Scientist: The target is the addiction module toxin RelE from the Microgenomates group, or possibly one domain of it: MFRISISPEAKSQLKSIKKRHQNAIKIVIDDLKENPYLGKPLGRELTGKYSYRVGIYRIIYKINKKDKTVQILTAGHRSSVYN

The starting binder is a nanobody: DVQLVESGGGLVQAGGSLRLSCAASGFTSSPAIMYWGRQAPGKGREWVSGISSSGGSTAYASSVKGRFTISRDNAKNTLYLQMNNLKPEDTALYYCVKVDPRSGSYGDPNNPYNYWGQGTQVTVSS

This is the structural model for those sequences.
Amino acid sequence: MFRISISPEAKSQLKSIKKRHQNAIKIVIDDLKENPYLGKPLGRELTGKYSYRVGIYRIIYKINKKDKTVQILTAGHRSSVYN
Amino acid sequence: DVQLVESGGGLVQAGGSLRLSCAASGFTSSPAIMYWGRQAPGKGREWVSGISSSGGSTAYASSVKGRFTISRDNAKNTLYLQMNNLKPEDTALYYCVKVDPRSGSYGDPNNPYNYWGQGTQVTVSS
């Protein structure tokens, strides 16, 4: 089982999201502890990172295999992540 | 191509118990997040309980926490909801949902990208 590390940016973003969506994102993050490869691998300038959609929100993370850690980088509105 | 079929509903007296099942068929991919929702007569759809793909993490609406238990058996592709200490307020059509990770939203009963069952009726008499 992988550990979860949440960046300061992602923590701040999660606090601004309504609680019902926070609960949904929490279940998704806990799912990544058991299988971090469930997300979609990203390309180009985001190569090495993964994306998992939760409704209108998107979690971007990377996987540290040696430390067995999933590093949550952002957890924000899908449209704001692209800009 | 995913089909979800709920069963185990029925008429029960207040204080009683029921166990709902949701059999999933038509997929060979990795397990996904699943949840139970319900819709009472004349009301909107309500999220009840969710479970991670492996079953290792669960969450509950405050109205059912401590009375309902969600579980899954991935070998049988089946989701369960054990409902104890049932109340008349629990009367509803109960349905299961499988989340599409690309576009699904866990906990959003109106997301059109999730896969939905037809539901099983639970009626709790006082």
């Amino acid at each position: 089982m992988f550990r979860i590390s949440i960046s300061p940016e992602a923590k701040s973003q999660l606090k601004s999201i309504k609680k019902r969506h926070q609960n949904a994102i929490k279940i998704v993050i806990d799912d990544l502890k058991e299988n971090p490869y469930l997300g979609k691998p990203l390309g180009r300038e985001l190569t090495g990172k993964y994306s998992y959609r939760v409704g209108i929100y998107r979690i971007i993370y990377k996987i540290n295999k040696k430390d067995k850690t999933v590093q949550i980088l952002t957890a924000g509105h899908r449209s704001s992540v692209y800009n | 191509d995913v089909q979800l079929v709920e069963s185990g509903g029925g008429l029960v007296q207040a204080g009683g118990s029921l166990r709902l099942s949701c059999a999933a068929s038509g997929f060979t991919s990795s397990p996904a997040i699943m949840y139970w929702g319900r819709q009472a007569p004349g009301k909107g759809r309500e999220w009840v309980s969710g479970i991670s793909s492996s079953g290792g993490s669960t969450a509950y609406a405050s109205s059912v926490k401590g009375r309902f238990t969600i579980s899954r058996d991935n070998a049988k592709n089946t989701l369960y909801l054990q409902m104890n200490n049932l109340k008349p307020e629990d009367t509803a059509l109960y349905y299961c949902v499988k989340v599409d990770p690309r576009s699904g939203s866990y906990g959003d009963p109106n997301n059109p990208y999730n896969y939905w069952g037809q539901g099983t009726q639970v009626t709790v008499s006082s």

How does it sit on the target?

Colleague: Mostly against one helix. With each chain numbered sequentially, Ile33 in the binder's CDR1 loop rests on target Ile27, Val28 and Asp31. In CDR2, Ser53, Ser54 and Ser57 hydrogen-bond to target Asp31, Glu34 and Asp30 respectively. In CDR3, Pro101 meets target Tyr52, and Tyr106 covers target Ala24 and Ile27. All structures and binding effects here are computed, not measured.

Scientist: What happens with aspartate in place of the binder's Ser53?

Colleague: The design is predicted to bind more weakly, so the start remains the current lead. Serine makes two hydrogen bonds to target Asp31, one involving backbone. Aspartate probably brings like charges together, though the variant has no reliable pose to confirm it.

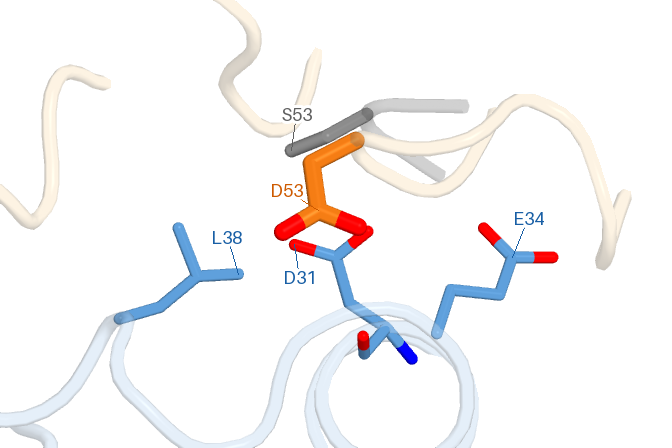
Aspartate (orange) in place of Ser53 (gray), overlaid on the earlier pose, with target Asp31, Glu34 and Leu38 in blue. Only one of the repeated predictions is pictured each time, with dashes for its possible hydrogen bonds; the discussion ignores those that don't recur across predictions.

Scientist: And tyrosine in place of Ile33?

Colleague: Predicted binding is weaker, and isoleucine stays. Its branched hydrocarbon suits the nonpolar target residues Ile27 and Val28. A long ring with a polar tip may not fit there, but tyrosine's placement is uncertain.

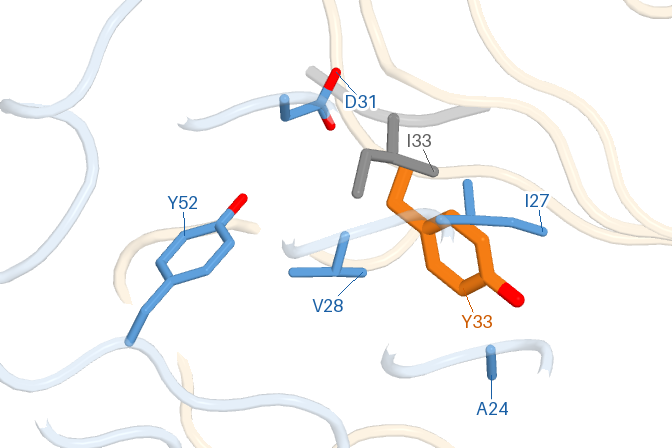
Tyrosine in place of Ile33, with target Ala24, Ile27, Val28, Asp31 and Tyr52.

Scientist: How about asparagine in place of Ser54, with glutamate in place of Ser103?

Colleague: That design is predicted to bind about as tightly, and neither substitution is kept. Ser54 hydrogen-bonds to target Glu34, while Ser103 only grazes target Arg53. Glutamate could in principle pair with that arginine, but the pose is too uncertain to tell.

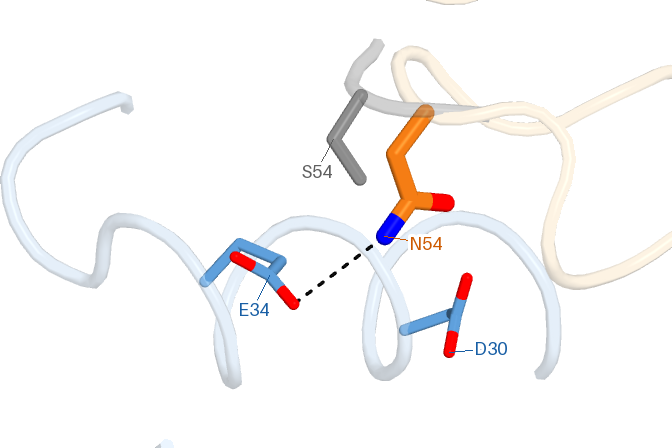
Asparagine in place of Ser54, with target Asp30 and Glu34.

Scientist: What does threonine in place of Ser105 do?

Colleague: It leaves predicted binding essentially unchanged. Serine skims target Val54 and Gly55, whereas threonine, with its extra methyl, lies against target Arg53. Binder Trp47 also reaches target Arg20. These contacts bring no evident benefit, so the current lead stands.

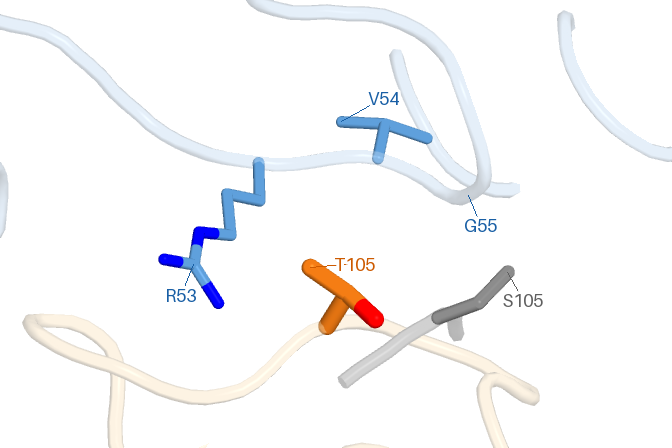
Threonine in place of Ser105, with target Arg53, Val54 and Gly55.

Scientist: Suppose we have asparagine in place of Ser53 and aspartate in place of Asn111?

Colleague: Binding is expected to stay about level, and neither is carried forward. Asn53 keeps the backbone hydrogen bond to target Asp31 but loses serine's other one, suggesting that a modest, neutral polar residue is tolerated. Binder position 111 has no lasting target contact either way.

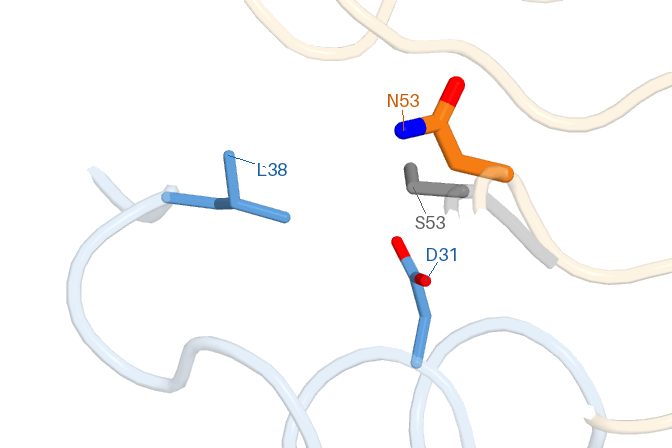
Asparagine in place of Ser53, with target Asp31 and Leu38.

Scientist: What about lysine in place of Ser52?

Colleague: It is predicted to bind more weakly and is dropped. Serine sits against target Asp31. A positive charge might seem suited to this acidic patch, but lysine may be too long for the space. No dependable pose is available to check that.

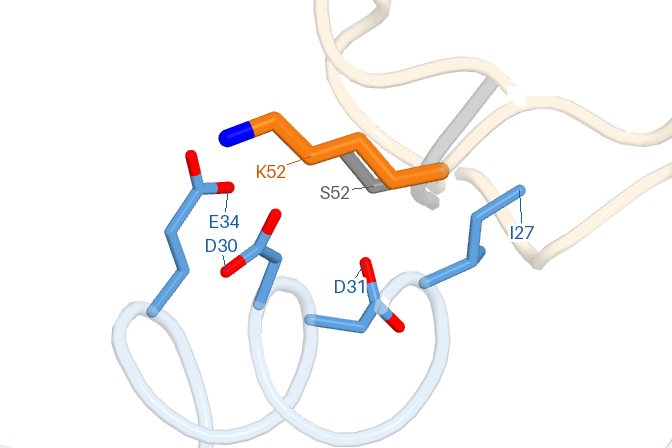
Lysine in place of Ser52, with target Ile27, Asp30, Asp31 and Glu34.

Scientist: And glycine in place of Ala59, with phenylalanine in place of Tyr106?

Colleague: This design is predicted to bind more tightly and becomes the current lead. Glycine gives up most of alanine's contact with target Ile27. Phe106 still covers target Ala24 and Ile27, adds Val28, and forms a backbone-to-backbone hydrogen bond with target Gly55. Losing the hydroxyl plausibly lets the ring settle into the nonpolar patch, although this pair cannot separate the two effects.

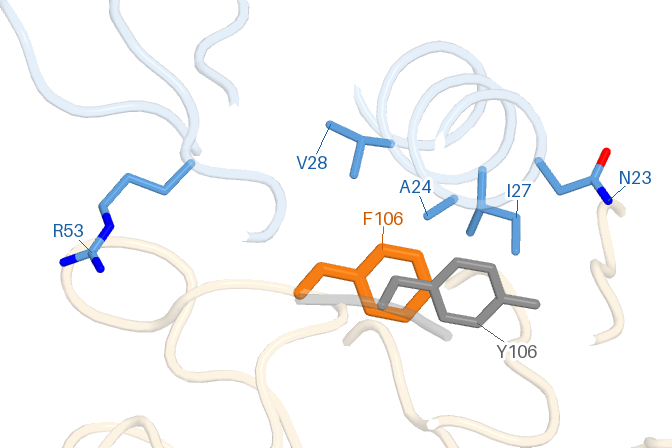
Phenylalanine in place of Tyr106, with target Asn23, Ala24, Ile27, Val28 and Arg53.

Scientist: On that design, how does glutamine in place of Ser105 fare?

Colleague: Predicted binding weakens, so serine stays. Both residues lie against target Arg53, but glutamine loses serine's hydrogen bond to the backbone of target Gly55. Binder Pro101 also leaves target Leu38. Those losses may outweigh a new backbone bond between binder Gly104 and target Arg53.

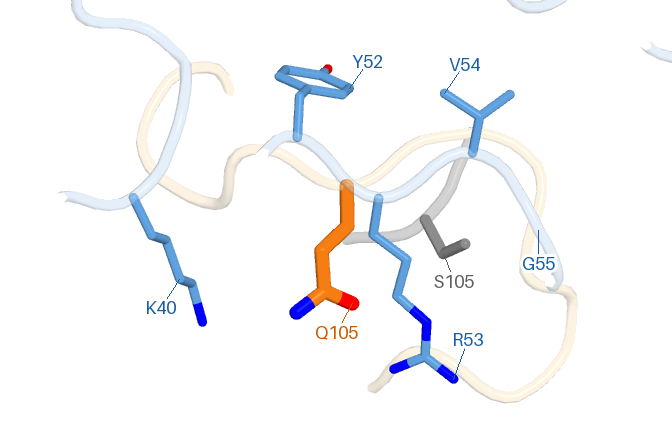
Glutamine in place of Ser105, with target Lys40, Tyr52, Arg53, Val54 and Gly55.

Scientist: What about phenylalanine in place of Ser53?

Colleague: The design is predicted to bind more weakly and is set aside. Its pose is unresolved, but a bulky ring with no hydroxyl cannot reproduce serine's side-chain hydrogen bonding to target Asp31, which may explain the loss.

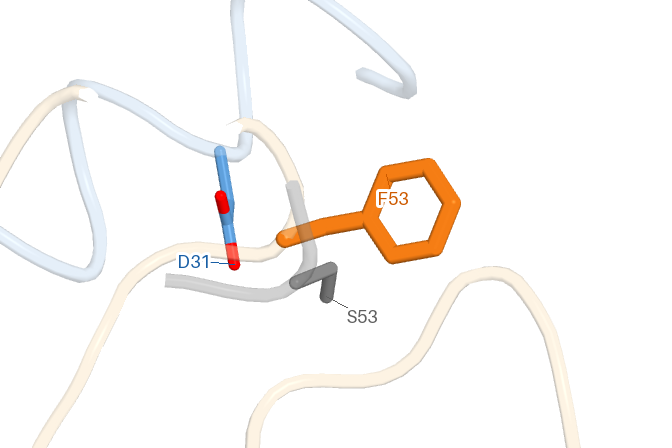
Phenylalanine in place of Ser53, with target Asp31.

Scientist: And alanine in place of Gly59, together with aspartate in place of Asn114?

Colleague: Tighter binding is predicted, making this the current lead. The restored methyl at binder position 59 now meets target Asn23, while position 114 has no stable contact before or after. Elsewhere, binder Ser52 gains contact with target Ile27, Ser54 bonds to target Asp30, and Gly104 pairs backbones with target Arg53. Binder Pro101 loses target Leu38, and Ser105 loses its bond to target Gly55. Neither substitution can be credited alone.

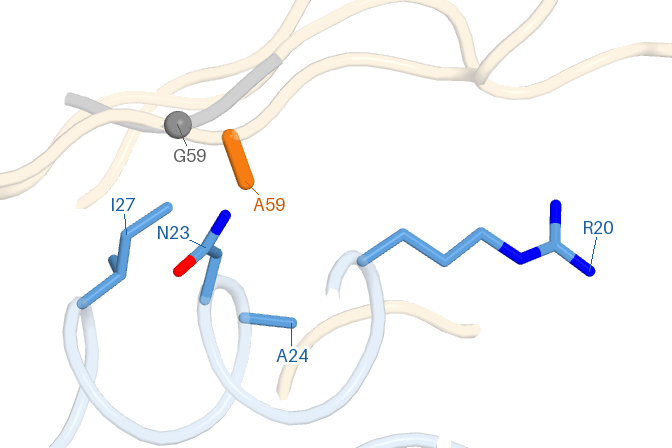
Alanine in place of Gly59, with target Arg20, Asn23, Ala24 and Ile27.

Scientist: What happens with tyrosine in place of Phe106?

Colleague: That design is predicted to bind far more weakly, so phenylalanine is retained. Tyrosine touches target Ala24, Val28 and Val54, but loses Ile27 and both backbone hydrogen bonds, to target Arg53 and Gly55. The only chemical difference is a hydroxyl, which is costly to bury without a partner. It probably displaces the ring and pulls the binder's backbone off the target strand.

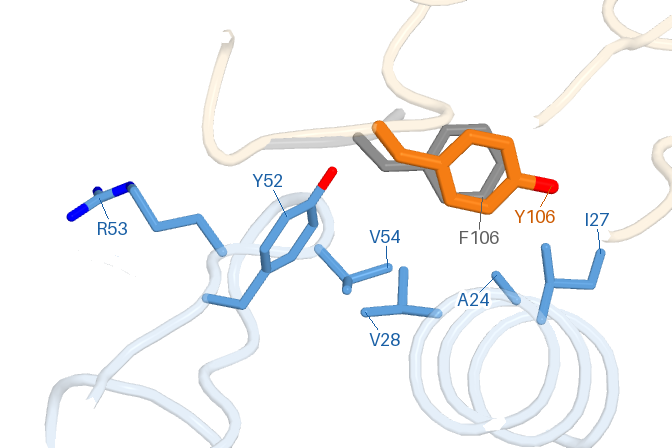
Tyrosine in place of Phe106, with target Ala24, Ile27, Val28, Tyr52, Arg53 and Val54.

Scientist: How about threonine in place of Ser57 and histidine in place of Arg102?

Colleague: Much weaker binding is predicted, and both are discarded. Thr57 keeps serine's contacts with target Ile27 and Asp30 and adds a hydrogen bond to the latter. His102 merely touches target Lys40, where arginine makes a backbone hydrogen bond. The recently gained contacts of binder Ser52, Ser54 and Gly104 disappear, while Ala59, Pro101 and Ser103 find new ones. Either substitution could drive this apparently poor exchange.

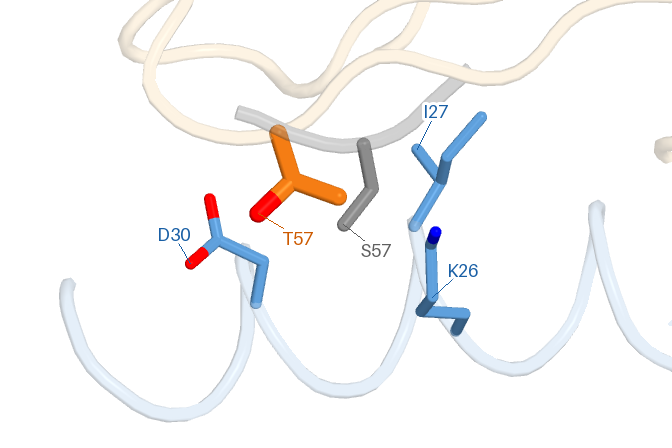
Threonine in place of Ser57, with target Lys26, Ile27 and Asp30.

Scientist: And threonine in place of Ser52?

Colleague: It is predicted to bind more weakly, leaving the current lead unchanged. Serine contacts target Ile27 and hydrogen-bonds to target Asp30. Threonine rests on target Asp30 and Asp31 without that bond. The pose shifts, binder Ser54 switches from target Asp30 to Glu34, and Ser105 loses its backbone bond to target Tyr52. Taken with lysine, this suggests little spare room at the position.

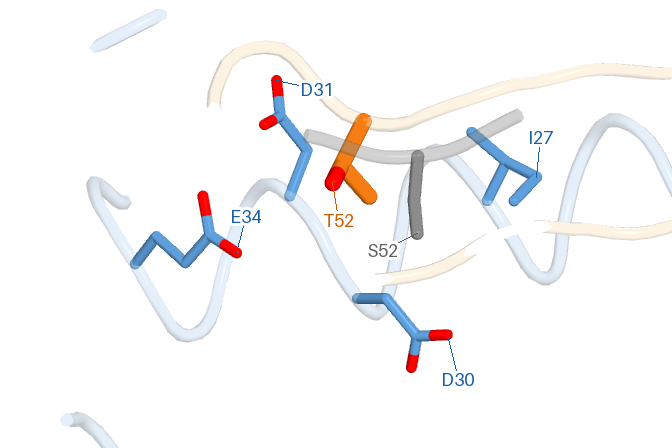
Threonine in place of Ser52, with target Ile27, Asp30, Asp31 and Glu34.

Scientist: What about alanine in place of Gly50, with tyrosine in place of Ser105?

Colleague: The pair weakens predicted binding and is not kept. Binder position 50 hardly reaches target Ile27 with either residue. Tyr105 leans on target Arg53 but lacks serine's backbone hydrogen bond to target Tyr52. That loss may matter, though the alanine could also contribute.

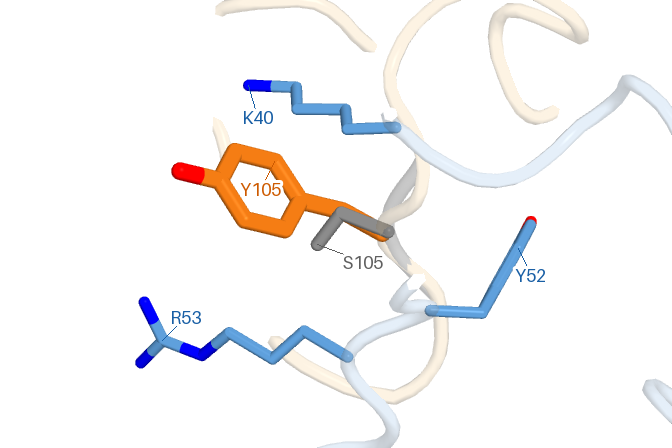
Tyrosine in place of Ser105, with target Lys40, Tyr52 and Arg53.

Scientist: What does glutamine in place of Ser105 do on the current lead?

Colleague: Here it is predicted to bind more tightly, and it is carried forward. Glutamine preserves the backbone hydrogen bond to target Tyr52 while lying against target Arg53, and binder Phe106 gains contact with that same tyrosine. In the earlier design, this substitution costs a hydrogen bond. Its value therefore seems to depend on how the loop already sits.

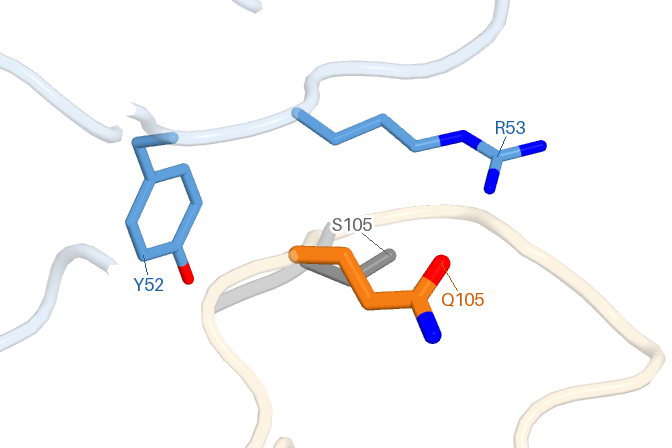
Glutamine in place of Ser105, with target Tyr52 and Arg53.

Scientist: And valine in place of Pro109?

Colleague: Predicted binding tightens, and this design becomes the current lead. Neither residue makes a persistent target contact, so contacts do not explain the gain. Removing proline's backbone constraint might help CDR3 settle, but that is conjecture.

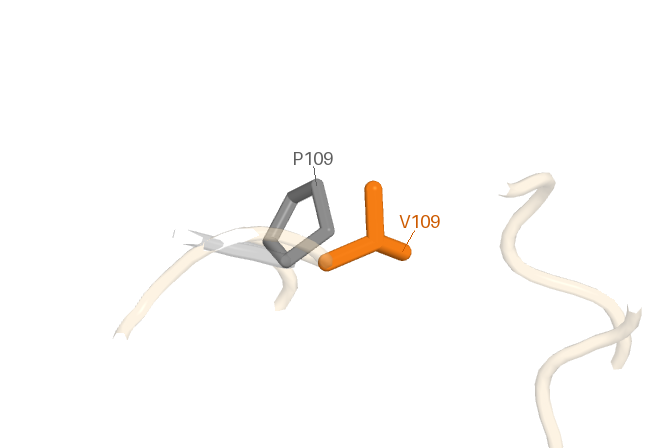
Valine in place of Pro109, with no target residue near enough to show.

Scientist: Which design is best overall?

Colleague: That one, which is predicted to bind far more tightly than the start and has a confidently modelled interface. It differs by Gln105, Phe106, Val109 and Asp114, with position 59 back to alanine.

Its sequence is: DVQLVESGGGLVQAGGSLRLSCAASGFTSSPAIMYWGRQAPGKGREWVSGISSSGGSTAYASSVKGRFTISRDNAKNTLYLQMNNLKPEDTALYYCVKVDPRSGQFGDVNNPYDYWGQGTQVTVSS

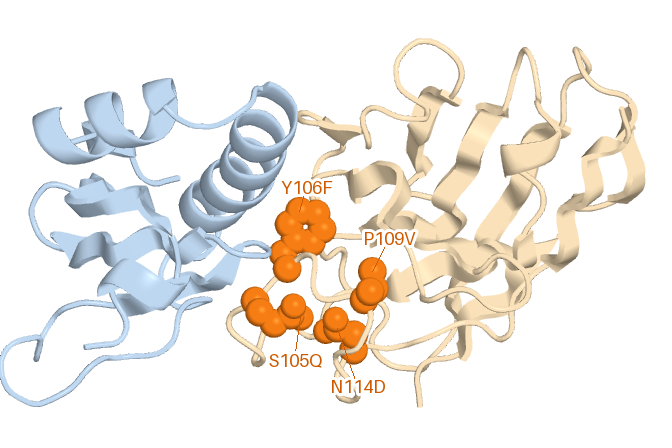
The final complex, with the target pale blue, the binder pale orange and side chains that differ from the start as orange spheres.

Scientist: So what does this target want from a binder?

Colleague: The predictions favor nonpolar side chains over target Ala24, Ile27 and Val28, namely isoleucine at binder position 33 and phenylalanine at 106. Tyrosine is disfavored at both, strongly at 106. Binder Ala59 covers the edge of this patch, although its contribution is never isolated.

Beside target Asp30 and Asp31, they favor small, neutral hydrogen-bonding residues, supplied by binder serines 52, 53 and 57. The substitutions to avoid are lysine or even threonine at 52, aspartate or phenylalanine at 53, and the combination of Thr57 with His102.

Along target Tyr52 to Gly55, they favor backbone hydrogen bonds from binder positions 104 to 106, with glutamine at 105 in a setting where it adds contact without sacrificing a bond. Away from the interface, they prefer valine to proline at binder position 109.